Side-chain changes in a minibinder against protein transport protein S31

The starting design was a helical minibinder of 94 residues, with its second and fourth helices resting against a helical face of protein transport protein S31 from Mortierellaceae. All structures and outcomes here were computed, and no affinity was measured.

Target sequence: MGAVPSGMPQVLQQRPMTPAAPPTPPEPAKSRHPAGDRTHIPAAHKLIYTVLANELAIARQYAPPAAKRPLDDAEKKLNVLFDMLNNEEVSGPVVEQMLLLAQALQAKNYNTAYQIHLELHSTRTNEVSNWMTGVKRLIVDNAKIQQ

Starting binder: QFSFSDLSPSVQELIREEALRIAKAALKAEDEEDAFNKFSYGMYDFLVRVRASSSSSSSSAALAALFSLLENSLDFEDFLRELFKSAKKELKKQ

Computed backbone of the complex, before any changes:
Amino acid sequence: MGAVPSGMPQVLQQRPMTPAAPPTPPEPAKSRHPAGDRTHIPAAHKLIYTVLANELAIARQYAPPAAKRPLDDAEKKLNVLFDMLNNEEVSGPVVEQMLLLAQALQAKNYNTAYQIHLELHSTRTNEVSNWMTGVKRLIVDNAKIQQ
Amino acid sequence: QFSFSDLSPSVQELIREEALRIAKAALKAEDEEDAFNKFSYGMYDFLVRVRASSSSSSSSAALAALFSLLENSLDFEDFLRELFKSAKKELKKQ
């Protein structure tokens, strides 16, 4: 009398439900570089940093006393952008447009820089709203210096 | 130097009505410059939509001065500051 039949089909073949299998939310897999660090900005993106930092310095050089607080606020917003550049947190499309904006500023073409900022804010609002008004302040203030 | 009063009366009314609506929403921000920036971006988005929906008809000609203002971007900034001051004043009367 051999062991003739195979056992019953396994009716309860459940996939293992690991209740502690946390969904792996997209977590920052790598730690961010410290706020204020500028040594990890990719070479292809450095123009954004160097041009805007220079425009801030120009704005401060020509600022009347009443402009001190607005420029301090603009610097805080620019530092948000610079920290994001240093951590590669700015999207490719936004980096591309910000490089064009920086080139316009180098050429003293403040109308073009202003237009690029409007378009970016209109089409990429959620990504740029935390820092774009700092960029806007520099464009508007320094355009007046050049007139 | 562009001025709101240079626009035709029908264009003035269109802009005034939308500026009041956008300014009311923007003034929920407590910081005045933040409110102005929100107003500015709302007005830009509105004017882009108006331009996109306009034909090359006579109605688009009535708005031609506004569309050329979008091309002269820094004059647009100055226009928006005056418009925002006017909208704030009107909202305080309400």

On the binder's second helix, Y41 lay against the target's H117, L118, H121 and T133, and Y44 against L118 and S122. Around them, binder E33, N37 and D45 made polar contacts with target R137, K136 and S122, respectively. On the fourth helix, S73 and L74 sat by the target's N111, F76 covered its L118, and E77 reached its Y114, K136 and V140. Each candidate was made from the best design so far, the parent, and every change named is in the binder.

The binder bearing L70S and E77Y was predicted to engage the target less tightly than the parent. E77 had hydrogen-bonded to the target's Y114, formed a salt bridge with K136, and leaned on Y114 and V140. Tyrosine kept only the V140 contact. Position 70, on the third helix, merely grazed target Q115 either way, so the missing carboxylate seemed the likelier cause, though the two changes were not separated.

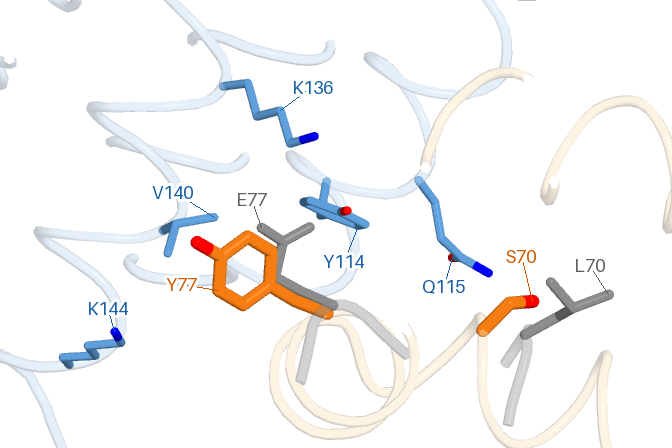
E77Y and L70S near target Y114, Q115, K136 and V140, with old side chains gray, new ones orange and target residues blue. These views use one predicted model apiece and draw its polar contacts as dashes; the discussion ignores those that don't recur across predictions.

For N37D, the computed consequence for complex formation was a gain. Aspartate stayed against the target's T133 and turned the asparagine's hydrogen bond with K136 into a salt bridge. It probably helped by placing a negative charge beside the lysine with almost no difference in shape. Farther away, binder L70 settled on target Y114, and the backbone hydrogen bond to target N111 passed from L74 to E71. This design became the parent.

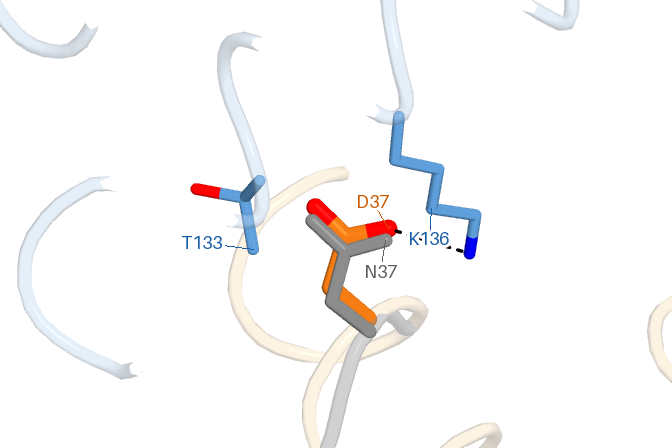
N37D beside the target's T133 and K136.

Predicted affinity after E71A and F76H was greatly reduced. In the new parent, F76 rested on the target's Y114, whereas the smaller, more polar histidine found no stable partner. At the end of the third helix, A71 lacked the backbone hydrogen bond that E71 had made to target N111. Losing hydrophobic contact at 76 was a plausible cause, but this pair could not establish it.

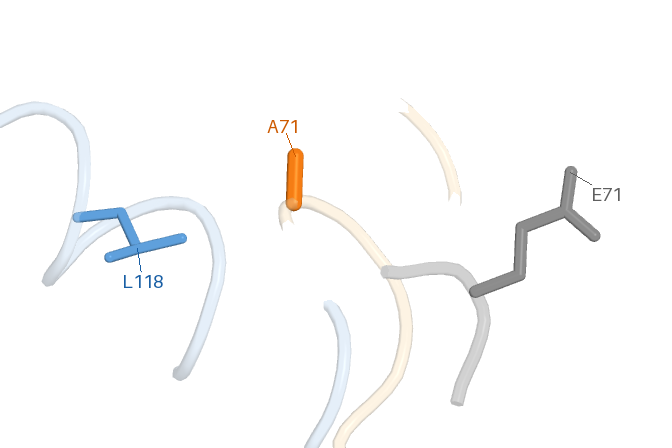
E71A near target L118, with the old binder superimposed on the new pose.

Then came Y44T with E71Q, which worsened modelled binding considerably. Y44 had spanned the target's L118 and S122 and hydrogen-bonded to E119, while the short threonine reached only L118. Q71 made just glancing contact with target N111 and Q115, and binder D45 lost its bond to S122. New polar contacts elsewhere, including a salt bridge from D37 to target K77, apparently did not compensate.

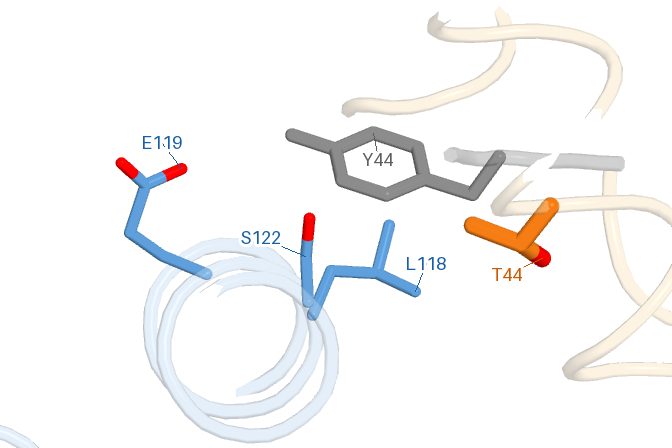
Y44T with target L118, E119 and S122.

Adding E71S was expected to leave binding about the same. Serine preserved the backbone hydrogen bond to the target's N111, so the glutamate side chain seemed dispensable. That cast some suspicion on the accompanying changes in the previous two candidates, although alanine and glutamine need not behave like serine. The parent kept E71.

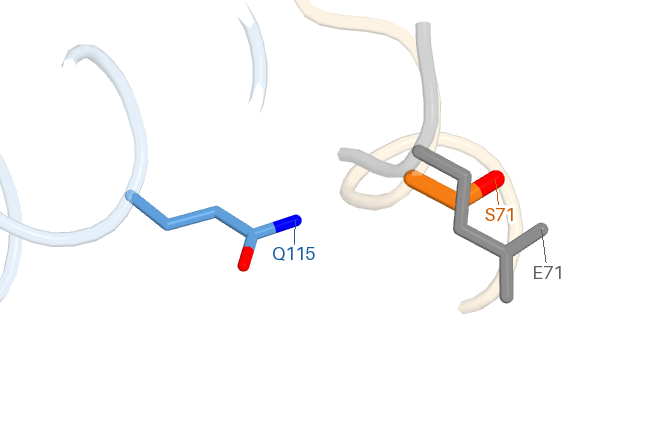
E71S near the target's Q115.

With F36W, the binder was predicted to hold the target far less tightly than the parent did. Both rings, on the second helix, only brushed the target's K136, so direct contacts did not explain the result. Binder Y44, L70 and E71 lost contacts with target E119, Y114 and N111, respectively. The bulkier indole may have disturbed the way the binder's helices fitted together.

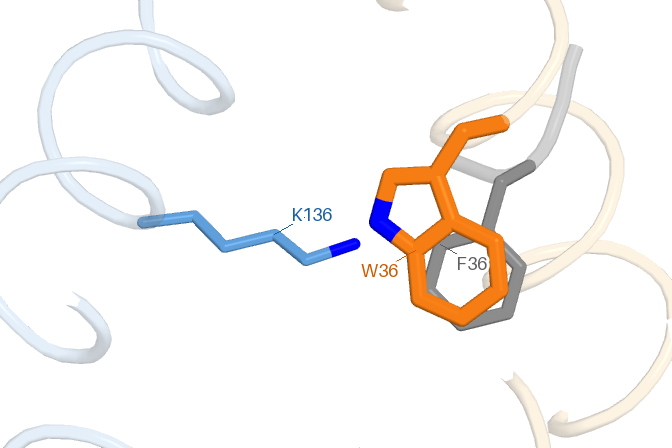
F36W next to target K136.

Y44W and D45E together brought a large loss in computed complex formation. Tryptophan still touched the target's L118 but gave up the tyrosine's contact with S122 and its hydrogen bond to E119. Glutamate, one methylene longer than aspartate, no longer hydrogen-bonded to S122. Both changes conserved the general chemistry, which suggested that this patch depended on precise reach and geometry.

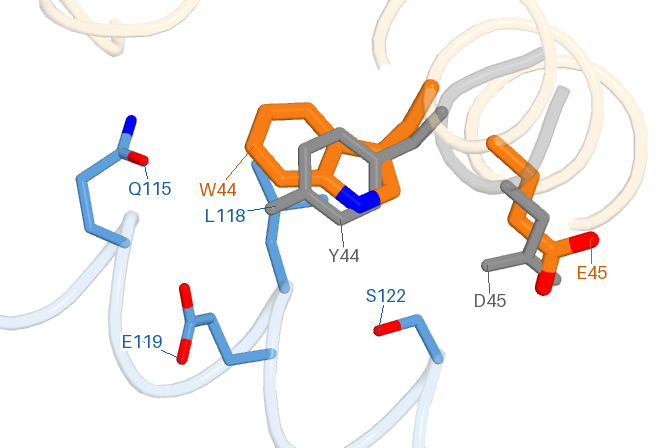
Y44W and D45E facing the target's Q115, L118, E119 and S122.

After L70N and E77L, predicted affinity fell sharply. Leucine at 77 retained the packing against target Y114 and V140, but could supply neither the hydrogen bond nor the salt bridge to K136. Asparagine at 70 lost the leucine's contact with Y114 and its backbone bond to Q115. Either change could have contributed.

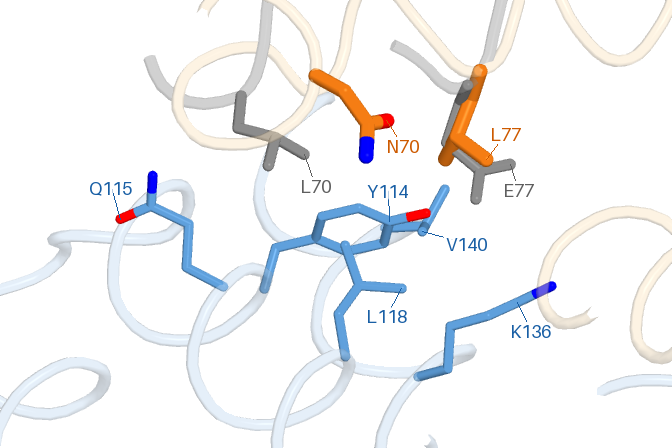
E77L and L70N among target Y114, Q115, L118, K136 and V140.

Next was D37G, which made modelled binding much worse. Without a side chain, the position lost its salt bridge to the target's K136 and its packing on T133, and binder Y41 also came away from T133. Glycine may have loosened the helix as well. The order at this position, aspartate over asparagine and glycine well behind aspartate, fitted a need for a side chain that pairs with the lysine.

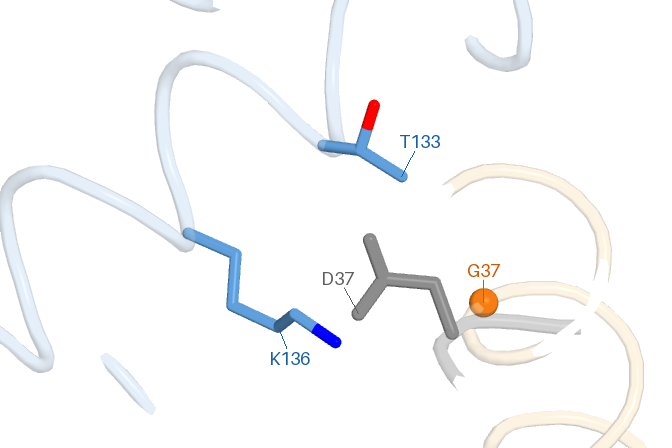
D37G beside target T133 and K136.

Introducing E77V was expected to make binding much weaker. Valine still touched the target's Y114, but the hydrogen bond to it, the salt bridge to K136 and the contact with V140 all disappeared. This change came alone, so it showed that position 77 mattered in its own right. Tyrosine, leucine and valine had all forfeited the same polar interactions, which pointed to the carboxylate.

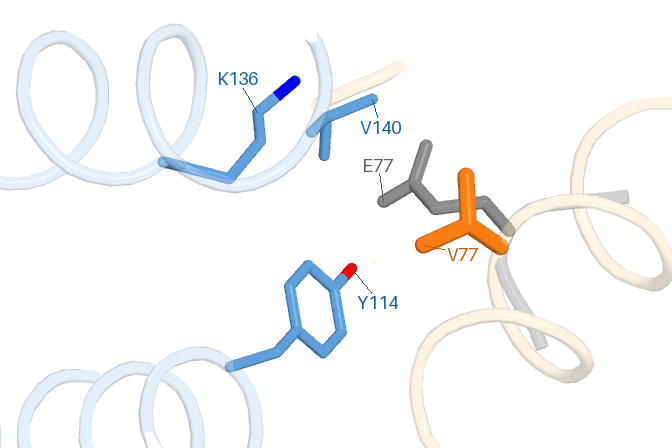
E77V with the target's Y114, K136 and V140.

The candidate carrying L70F and F76H was predicted to engage the target much more loosely than the parent. Despite its size, F70 made no lasting contact where leucine had met target Y114 and Q115, and H76 only skimmed Y114. Binder L74 moved onto target Y110 and Y114, but the hydrogen bonds from Y44 and D45 were lost. Again, histidine's share could not be separated from that of the other change.

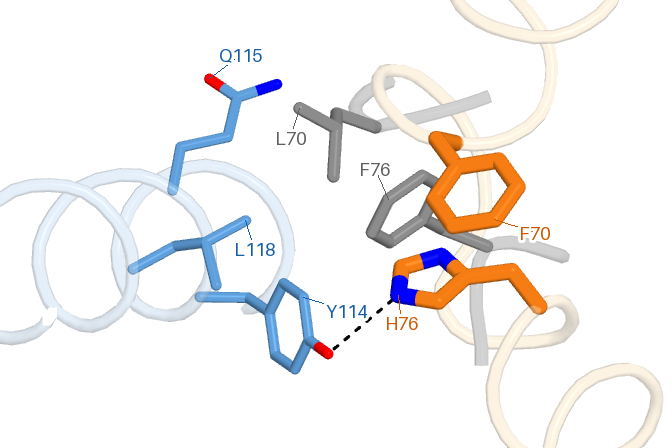
L70F and F76H near target Y114, Q115 and L118.

For Y41E with Y44F, the computed result was a large loss. Y41 had filled the surface formed by the target's H117, L118, H121 and T133, and hydrogen-bonded to H117. Glutamate kept T133 and paired with the target's K77, but also came close to the target's negatively charged D73. The binder shifted, with F44 taking over much of the old Y41 site and leaving target E119 and S122. That movement suggested a site suited to an aromatic ring.

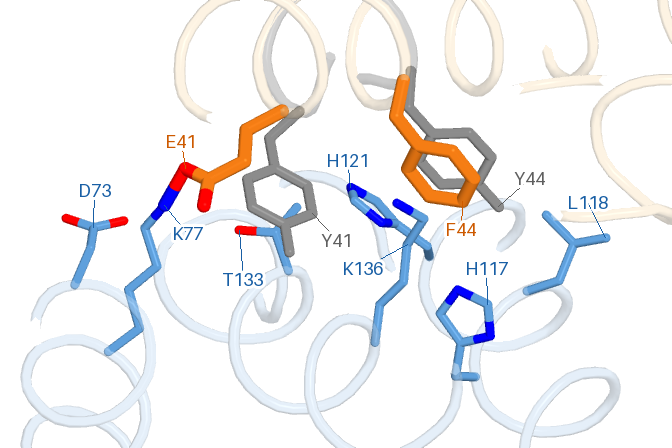
Y41E and Y44F around target D73, K77, H117, L118, H121, T133 and K136, with the old binder superimposed on the new pose.

Modelled affinity after F76I was greatly reduced. Isoleucine still lay against the target's Y114, so the local contact offered little explanation. On the second helix, however, Y44 and D45 lost their hold on target E119 and S122. Taken with the histidine candidates, this suggested that phenylalanine's large, flat, nonpolar ring helped to seat the binder as a whole.

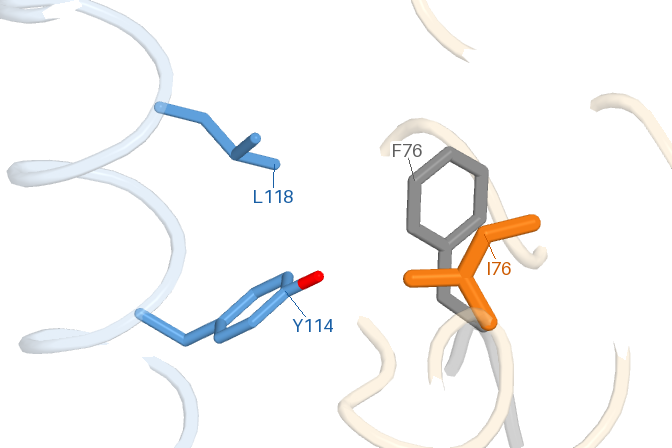
F76I beside the target's Y114 and L118.

Then came V48K with S73V, which improved predicted binding. V48 had made no consistent contact, whereas the long lysine reached from the second helix to form a salt bridge with the target's E119 and a hydrogen bond with S122. Valine at 73 gave up the serine's side-chain bond to target N111 but kept the backbone one, and extended the packing from Y114 to Y110 and V140. Both changes looked well matched to their surroundings, and neither was tested alone. Binder L70 lost its contact with Y114 and E71 its bond to N111, so those were evidently not essential. This candidate became the parent.

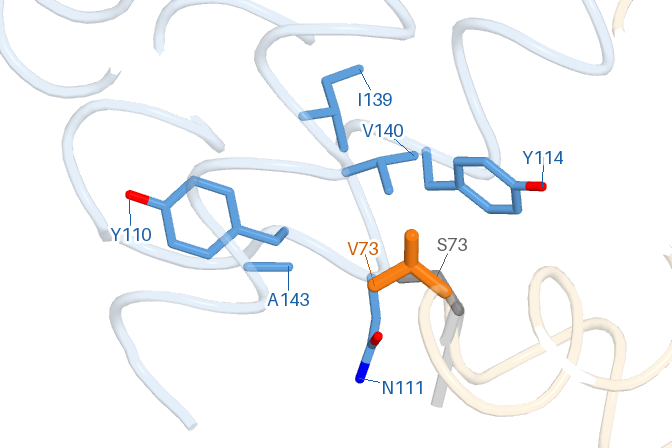
S73V among target Y110, N111, Y114, I139, V140 and A143.

Adding V73N and L80V was expected to weaken binding greatly. The polar asparagine left the target's Y110 and V140 and lay instead against Y114, Q115 and L118, while binder F76 lost Y114. Position 80, also on the fourth helix, went from a faint contact with Y114 to no regular contact. The result was consistent with a hydrophobic preference at 73, though the shorter side chain at 80 may also have weakened the binder's own packing.

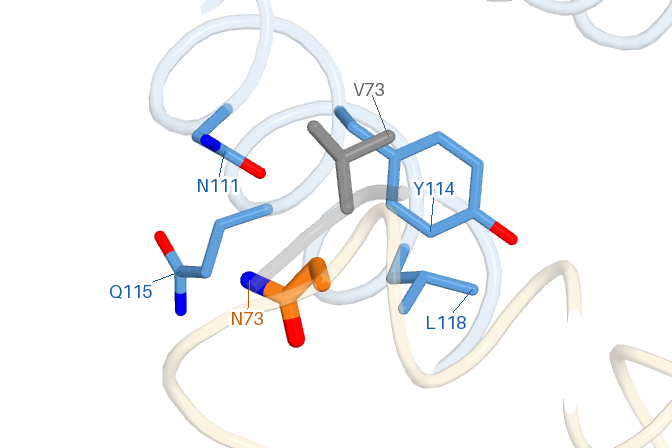
V73N near target N111, Y114, Q115 and L118, with the old binder superimposed on the new pose.

The best design overall carried N37D, V48K and S73V. It was predicted to bind far better than the starting design, and its interface was modelled with confidence.

Final binder: QFSFSDLSPSVQELIREEALRIAKAALKAEDEEDAFDKFSYGMYDFLKRVRASSSSSSSSAALAALFSLLENVLDFEDFLRELFKSAKKELKKQ

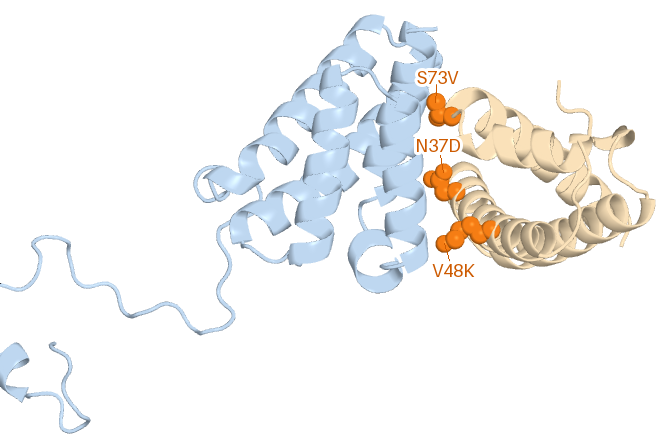
The final complex, with the target pale blue, the binder pale orange and the side chains that differ from the start as orange spheres.

Against this target, the predictions favored a nonpolar centre bordered by complementary charges. The centre was carried by binder Y41 on the target's H117, L118 and H121, Y44 across L118 and S122, and F76 on Y114 and L118. A small hydrophobic residue at 73 suited target Y110, Y114 and V140, with binder L74 alongside on A143 and K144. At the border, the clearest preference was for carboxylates at 37 and 77, both paired with the target's K136. The favored design also had a short acid at 45 for target S122 and a lysine at 48 for E119, although evidence for positions 41, 44, 45, 48 and 73 came only from paired changes. Position 71 tolerated serine. The predictions argued against removing either acid beside K136, replacing the interface aromatics, even with similar residues, or enlarging F36 to tryptophan, although it lay almost clear of the target.